# Fitting a minibinder to muconolactone delta-isomerase

This site on muconolactone delta-isomerase, from Actinomycetes, poses a mixed chemical problem. Hydrophobic side chains, charged residues and exposed backbone lie close together, so a binder must cover the greasy patches while compensating polar groups for the water they lose.

Target sequence: MEFLVTMTTHVPDGTPPDTVDDVRAREAAHSRELAEQGHLLRLWRPPLQPGEWRTLGLFAATDAEELERVLASMPLRIWRIDEVTPLSPHPNDPAGHSK

Starting binder, a helical design of 84 residues: SPEARRRREQRILRTNLGNLEVQLEGTIAEWKAKGLDKLAGELEKVAAKIEDGRRAISDVKKARALLFALVVYYVALAKEAKKQ

Co-folded model of the target and the binder:
């Protein structure tokens, strides 16, 4: 089952830049692990205003409960508000068509 | 408005504290399983202070300062755990 997740990050004012960089580095490594496991399929940057930190992700999990465990494991989760949209196949999806 | 901004900040901080709590619980269990008992014990002290952050939520400045201190210490411990 696939899920579109809008991941919005709010780092508290005054957080040391080195701490933010360390969490971002851990996040990058963790995202690679999730991709290897088949949980993280795609990441995109949406249009953003200055100072905004948001990422869209396409995730795969058995159900919403497993997806929540995947999201909770991500280092950036401590500063995130995540919005989850469960997805179903669309009959007109060009990627789903077969010859 | 100032009140709407304050309520938004409180919601974000409350969510951040909850997310940190869940991640600390998982990390403590992981470190204990790896035999990093001393580091896990230090992280338990961080987890024990989550409720102090929740109690301070009506004072956004204090709650933000508490969350900041907890995250900085957690990240420092995580770096130490990686070396071992």
């Amino acid at each position: 089952m696939e899920f579109l997740v809008t991941m919005t990050t709010h780092v508290p004012d005054g957080t040391p830049p080195d701490t933010v960089d360390d969490v971002r580095a851990r996040e990058a490594a963790h995202s690679r692990e999730l991709a290897e496991q088949g949980h993280l399929l795609r990441l995109w940057r949406p249009p953003l205003q200055p100072g905004e930190w948001r990422t869209l992700g396409l995730f795969a999990a058995t159900d919403a409960e497993e997806l929540e465990r995947v999201l909770a494991s991500m280092p950036l989760r401590i500063w995130r508000i995540d919005e989850v949209t469960p997805l179903s196949p669309h009959p007109n999806d060009p990627a789903g068509h077969s010859k | 408005s100032p009140e709407a901004r304050r309520r938004r900040e409180q919601r974000i901080l409350r969510t951040n504290l909850g997310n940190l709590e869940v991640q600390l619980e998982g990390t403590i269990a992981e470190w204990k399983a790896k035999g990093l008992d001393k580091l896990a014990g230090e992280l338990e002290k961080v987890a024990a202070k989550i409720e102090d952050g929740r109690r301070a939520i009506s004072d956004v400045k204090k709650a933000r300062a508490l969350l900041f201190a907890l995250v900085v210490y957690y990240v420092a411990l995580a770096k130490e755990a990686k070396k071992q």

Every structure and verdict here reflects a computer model's view of the interface, not a laboratory measurement. Each candidate makes swaps in the baseline, the best binder so far, and only an improvement is carried forward. Residues belong to the binder unless marked as the target's.

## I12T + N19L

What is the effect of I12T + N19L on binding?

Prediction: Strongly negative. In the baseline, I12 rests against target H10, while N19 hydrogen-bonds to the backbone of target R77 and R80. The candidate has no reliable modelled pose. Leucine's side chain cannot make those bonds, a plausible cause, though the smaller threonine may contribute.

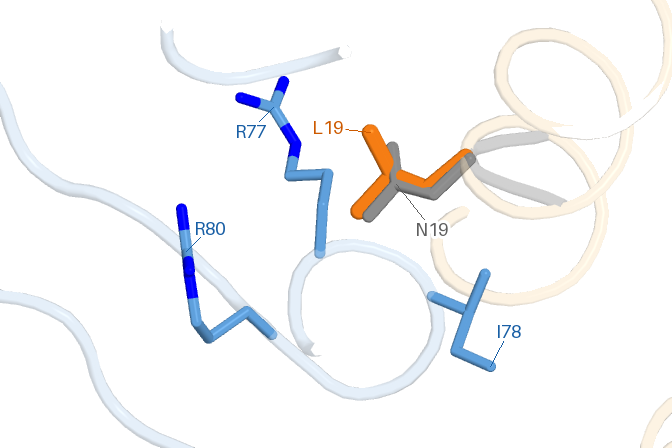
N19L is overlaid on the baseline pose near target R77, I78 and R80, with the old side chain gray, the new one orange and target residues blue. Each close-up shows one of several predicted models, with close polar atoms joined by dashes; the text follows the consensus of the predictions, so the two can differ.

## Q23F + L67Y

True or false: Q23F + L67Y is predicted to bind less tightly than the baseline.

Prediction: True, much less tightly. Q23, on helix 1, hydrogen-bonds to the backbone of target A72 and M74, and L67, on helix 3, meets target P12. With aromatic rings at both positions, the binder's placement becomes uncertain, perhaps because phenylalanine cannot replace glutamine's bonds.

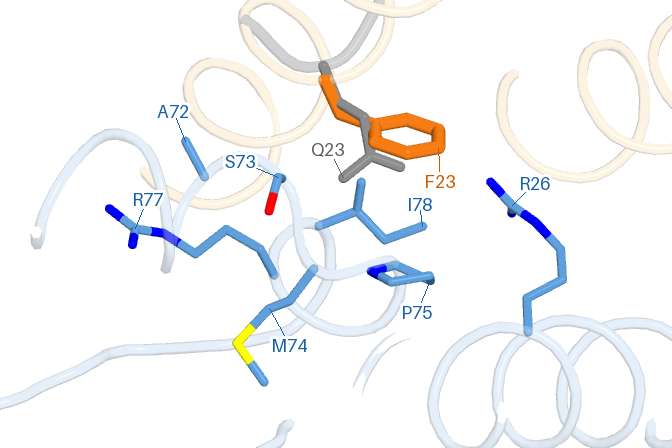
Q23F is overlaid on the baseline pose near target A72, M74 and I78.

## A78Q + K79R

Could A78Q + K79R weaken the interaction?

Prediction: Unlikely; it should strengthen it. On helix 3, A78 only grazes target R26, whereas Q78 hydrogen-bonds to it. R79 keeps lysine's salt bridge to target D22 and also engages target D18, through a salt bridge and a backbone hydrogen bond. Arginine's broad charged tip seems suited to this acidic patch, although either swap could drive the gain. This becomes the baseline.

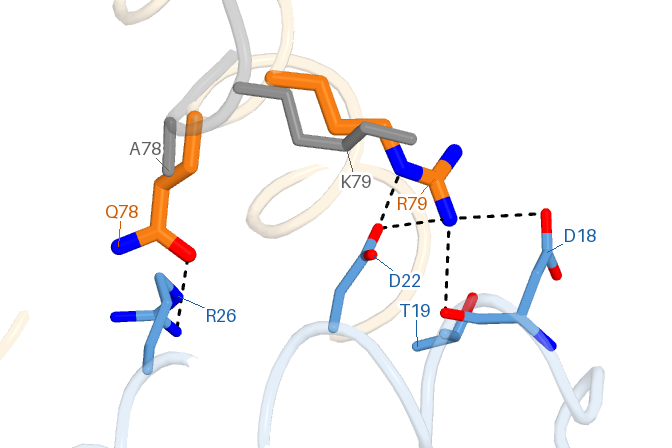
A78Q and K79R appear with target D18, T19, D22 and R26.

## T15I + Q23F

What does T15I + Q23F do to binding?

Prediction: The effect is strongly negative. Position 15 touches target I81 before and after. F23 lies against target S73, M74, P75 and I78 but lacks glutamine's backbone bonds, and Q78 and R79 lose hydrogen bonds too. Packing appears to be a poor substitute.

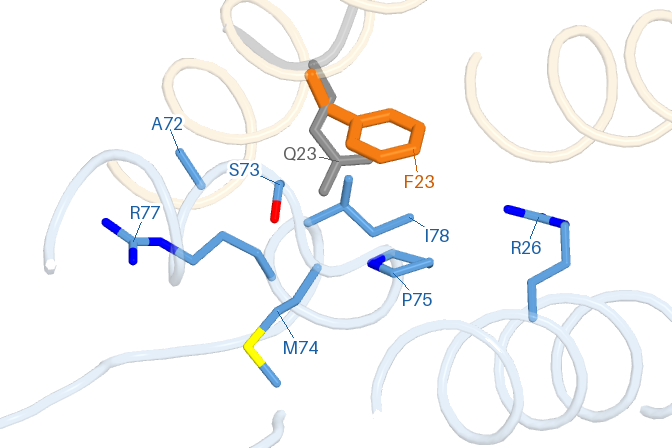
Q23F is shown with target A72, S73, M74, P75 and I78.

## V22M + Q23F

True or false: V22M + Q23F lowers predicted affinity.

Prediction: True, by a wide margin. Baseline V22 only brushes target A72, while Q23 bonds to the target backbone. No dependable pose emerges after the swaps. Suspicion falls on the recurring Q23F, though it is not tested alone.

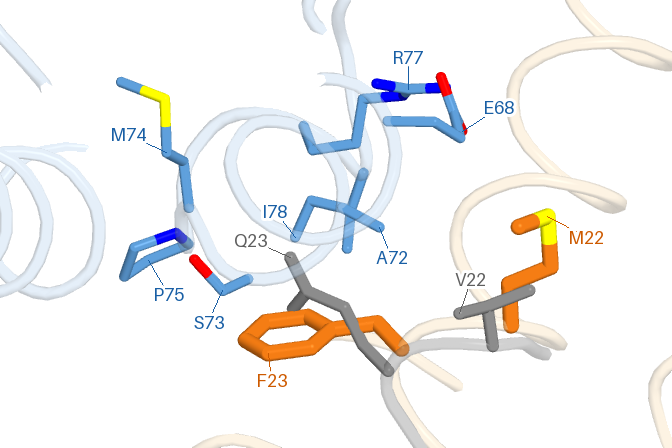
V22M and Q23F appear near target E68, A72, M74 and I78.

## N16M + V71F

Could N16M + V71F weaken the interaction?

Prediction: Yes, it likely does. N16 touches target W79 and hydrogen-bonds to the backbone of target R80; methionine gives up that bond and reaches target H10. F71 adds target P12 to valine's contacts with target I78 and W79. However, L20, V72 and V75 lose packing, suggesting that the larger residues disturb the fit.

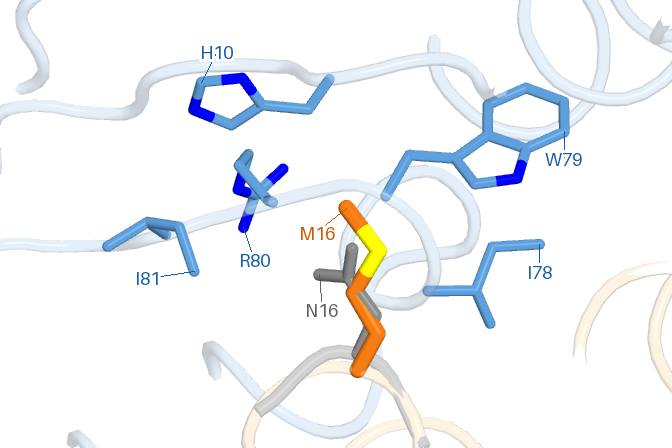
N16M is drawn with target H10, W79 and R80.

## N16W + V75Y

What is the effect of N16W + V75Y on binding?

Prediction: Strongly negative. W16 retains asparagine's contacts and adds target H10. V75 sits on target T19 and D22, whereas Y75 meets target D22, V23 and R26. R79 loses its hold on target D18, so the added bulk may displace helix 3.

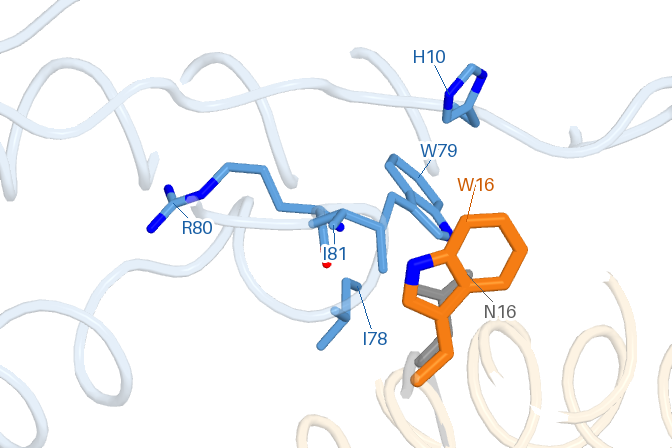
N16W is shown beside target H10, W79 and R80.

## V71I + Q78N

True or false: V71I + Q78N is expected to bind less tightly than the baseline.

Prediction: True. Like valine, I71 contacts target I78 and W79. N78 touches target R26 without glutamine's hydrogen bond, while N16 and L20 lose packing. Either the shorter amide or the bulkier isoleucine could be responsible.

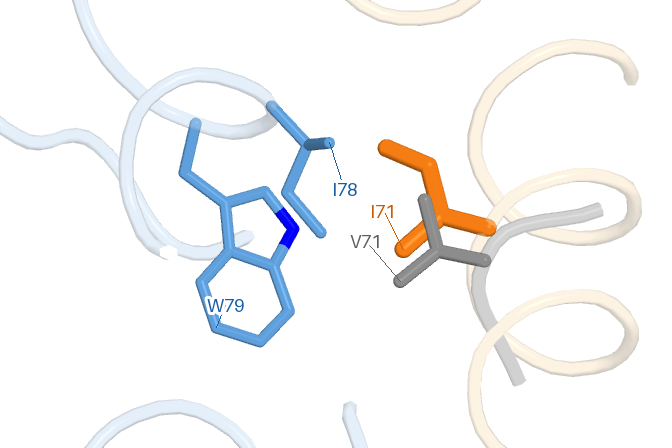
V71I appears with target I78 and W79.

## I12Y + Q23E

Could I12Y + Q23E weaken the interaction?

Prediction: Yes, severely. Baseline I12 lies against target H10 and I81, and Q23 bonds to the target backbone; the candidate cannot be placed reliably. Glutamate has glutamine's shape but cannot donate hydrogen bonds to backbone carbonyls, which may matter alongside tyrosine's bulk.

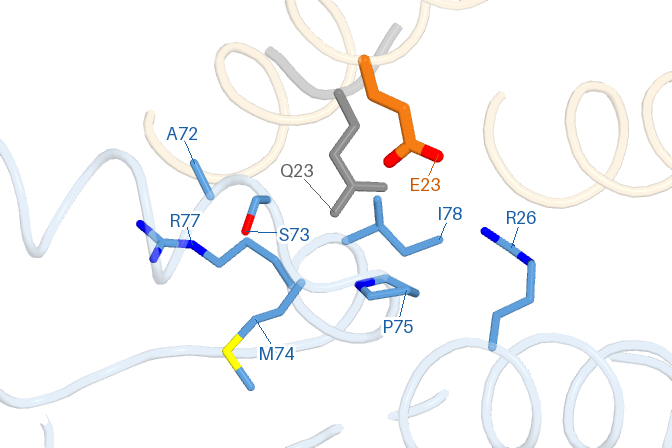
Q23E is drawn near target A72, M74 and I78.

## Q23M + R79V

What effect does Q23M + R79V have on binding?

Prediction: A strongly negative one. The swaps remove the groups that bond to the backbone of target A72 and M74 and pair with target D18 and D22. No convincing pose remains, plausibly because both contacting helices lose polar anchors.

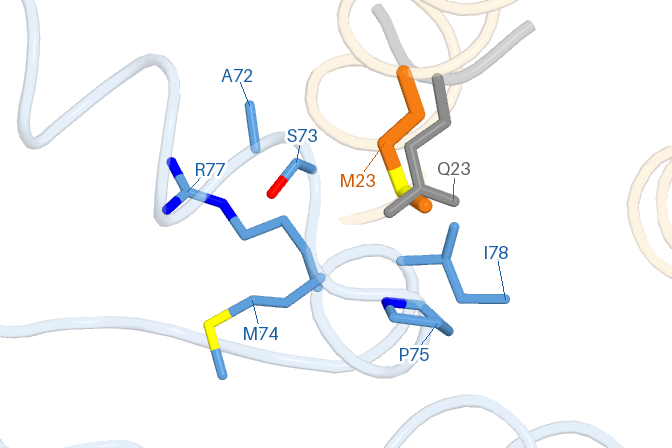
Q23M appears beside target A72, M74 and I78.

## I12Y + Q23W

True or false: I12Y + Q23W reduces predicted affinity.

Prediction: True, sharply. Large rings replace I12, beside target H10 and I81, and Q23, beside target A72 and M74, leaving the binding arrangement unresolved. Tryptophan can donate a hydrogen bond, but its rigid ring may not present it where glutamine does. I12Y may also hurt.

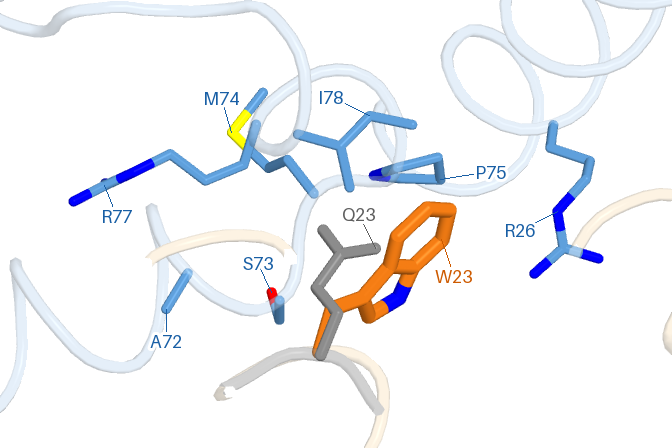
Q23W is shown with target A72, M74, P75 and I78.

## N16L + V71Q

Could N16L + V71Q weaken the interaction?

Prediction: Unlikely; it should strengthen it greatly. L16 trades asparagine's backbone bond for packing across target W79, R80 and I81. Q71 makes the opposite trade, replacing valine's packing with hydrogen bonds to target W79 and the backbone of target I78. Leucine plausibly suits this largely hydrophobic patch, but the pair shares the credit. Both swaps enter the baseline.

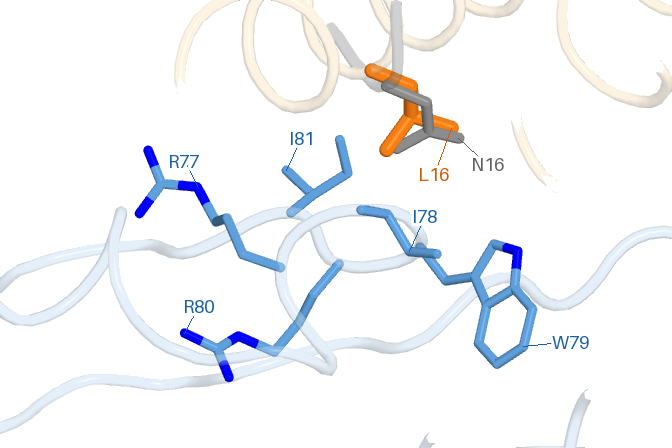
N16L is drawn with target W79, R80 and I81.

## F68V + Q71V

What is the effect of F68V + Q71V on binding?

Prediction: Positive. V68 keeps phenylalanine's contacts with target loop residues G14 and T15 but leaves target P12. V71 exchanges hydrogen bonds for packing against target I78 and W79, and L20 and Q23 regain target I78. Compact side chains may let the helices settle better. This is the new baseline, so the preceding gain evidently does not require Q71.

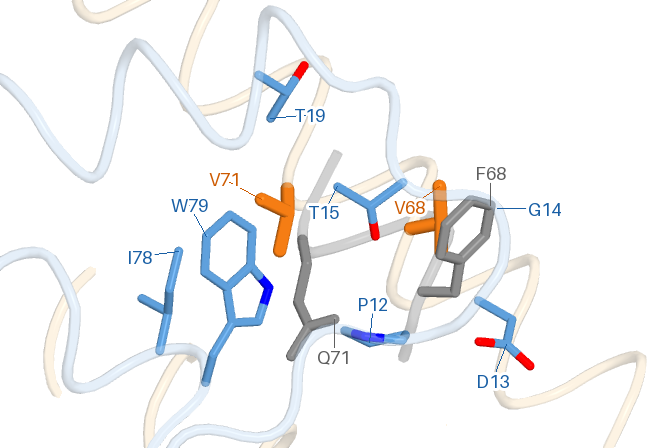
F68V and Q71V appear with target P12, G14, T15, I78 and W79.

## V71I + V75I

True or false: V71I + V75I is predicted to bind less tightly than the baseline.

Prediction: False; binding is roughly equal. I71 keeps valine's partners, and I75 adds target V23 to target T19 and D22. Packing lost at L20, Q23 and L67 may offset that addition. The baseline keeps its valines.

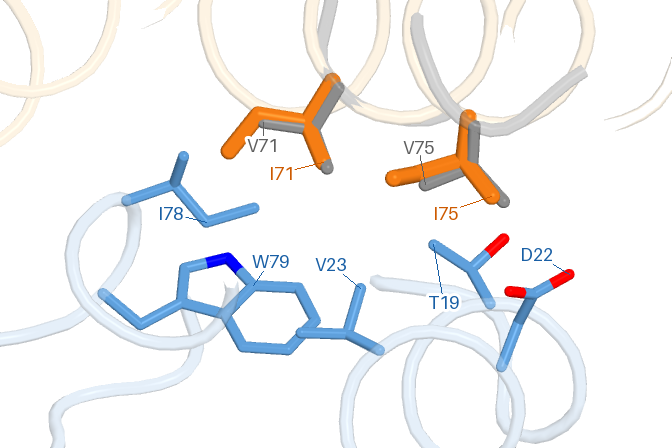
V71I and V75I are shown with target T19, D22, V23, I78 and W79.

## R8E + Y74S

Could R8E + Y74S weaken the interaction?

Prediction: Unlikely; it should stay similar. R8 and Y74 merely skim target H10 and I78, respectively, and neither replacement makes lasting contact. Both positions seem peripheral.

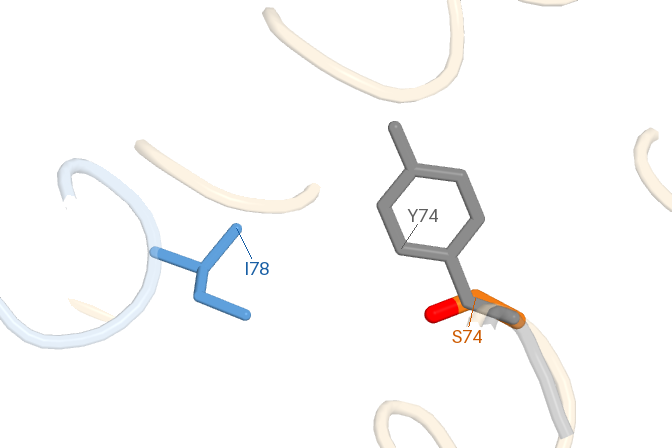
Y74S is drawn beside target I78.

## R64G + Q78R

What is the effect of R64G + Q78R on binding?

Prediction: Neutral. Glycine gives up most of R64's contact with target P12 and D13. R78 leans on target R26, as Q78 now does, but brings like charges together. The contacts do not explain why these changes cost so little.

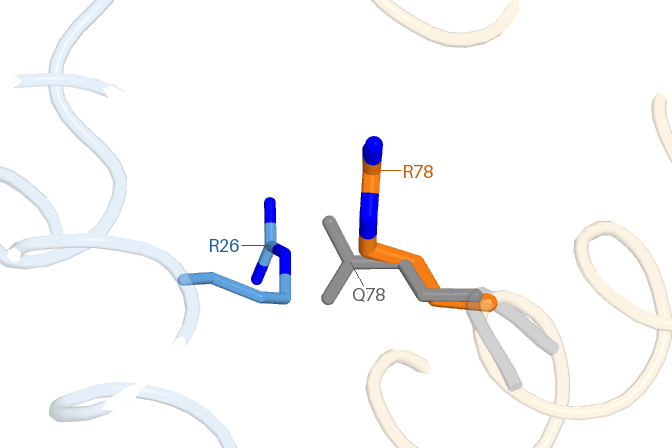
Q78R appears next to target R26.

## L16M + V68Y

True or false: L16M + V68Y lowers predicted affinity.

Prediction: True, greatly. M16 keeps target W79 but exchanges target R80 for target H10. Y68 retains valine's contacts, reaches target P16 and hydrogen-bonds to the backbone of target G14. Meanwhile, L20 and Q23 stop packing against target I78, so these local additions may compromise the wider fit.

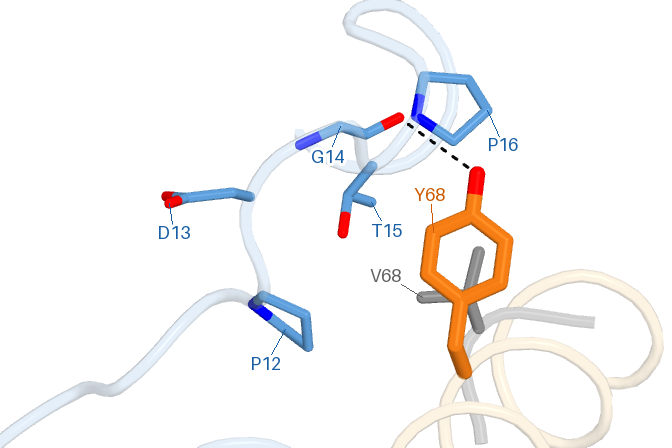
V68Y is shown with target G14, T15 and P16.

## Q23R + A29K

Could Q23R + A29K weaken the interaction?

Prediction: Unlikely; it should change little. R23 preserves glutamine's bonds to the backbone of target A72 and M74 and also bonds to that of target S73. Position 29 makes no sustained contact either way. Position 23 thus appears to need a flexible hydrogen-bond donor, a role arginine can also fill.

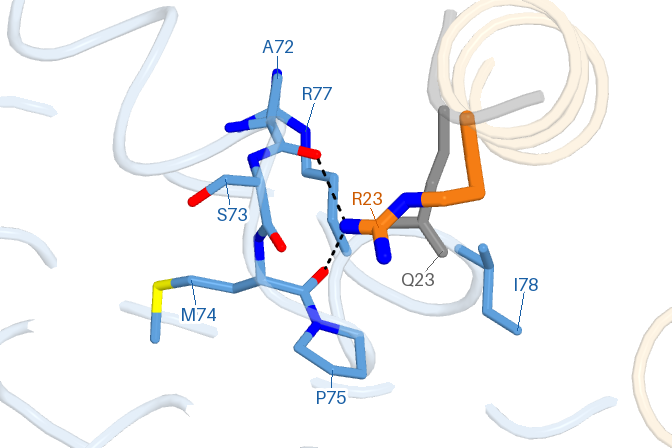
Q23R is drawn with target A72, S73, M74 and I78.

## L16Q + G53A

What is the effect of L16Q + G53A on binding?

Prediction: Neutral. Q16 still touches target W79, and new hydrogen bonds to the backbone of target H10 and W79 may compensate for lost packing against target R80. Position 53, on helix 2, stays out of the interface. The baseline is unchanged.

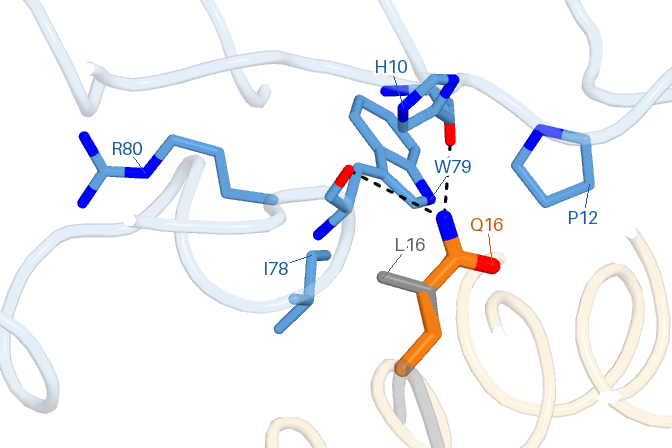
L16Q appears with target H10, W79 and R80.

## What this target wants from a binder

The best design carries N16L + F68V + A78Q + K79R. It has a confidently modelled interface and is predicted to bind far better than the start.

Final sequence: SPEARRRREQRILRTLLGNLEVQLEGTIAEWKAKGLDKLAGELEKVAAKIEDGRRAISDVKKARALLVALVVYYVALQREAKKQ

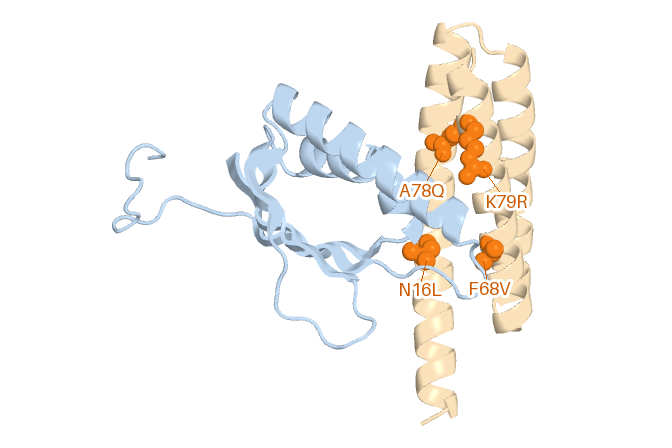
The final complex shows the target in pale blue and the binder in pale orange, with side chains that differ from the start as orange spheres.

On helix 1, the predictions favor side chains that hydrogen-bond to the target backbone: asparagine at 19 and glutamine or arginine at 23. Around them, I12 covers target H10 and I81, L16 covers target W79 and R80, and L20 meets target I78. Glutamine also appears acceptable at 16.

On helix 3, they favor compact hydrophobic residues: valine at 68 and 72 against the target loop, at 71 against target I78 and W79, and at 75 against target T19 and D22. Beyond these, Q78 reaches target R26, with arginine tolerated in its place, and R79 pairs with target D18 and D22. Positions 8, 29, 53, 64 and 74 seem more forgiving.

The predictions disfavor candidates with hydrophobic or acidic residues at 23, leucine at 19, methionine or tryptophan at 16, threonine at 12, valine at 79, or aromatic rings at 12, 67, 68, 71 or 75. Because the swaps come in pairs, each preference is an inference, with the most consistent support at position 23.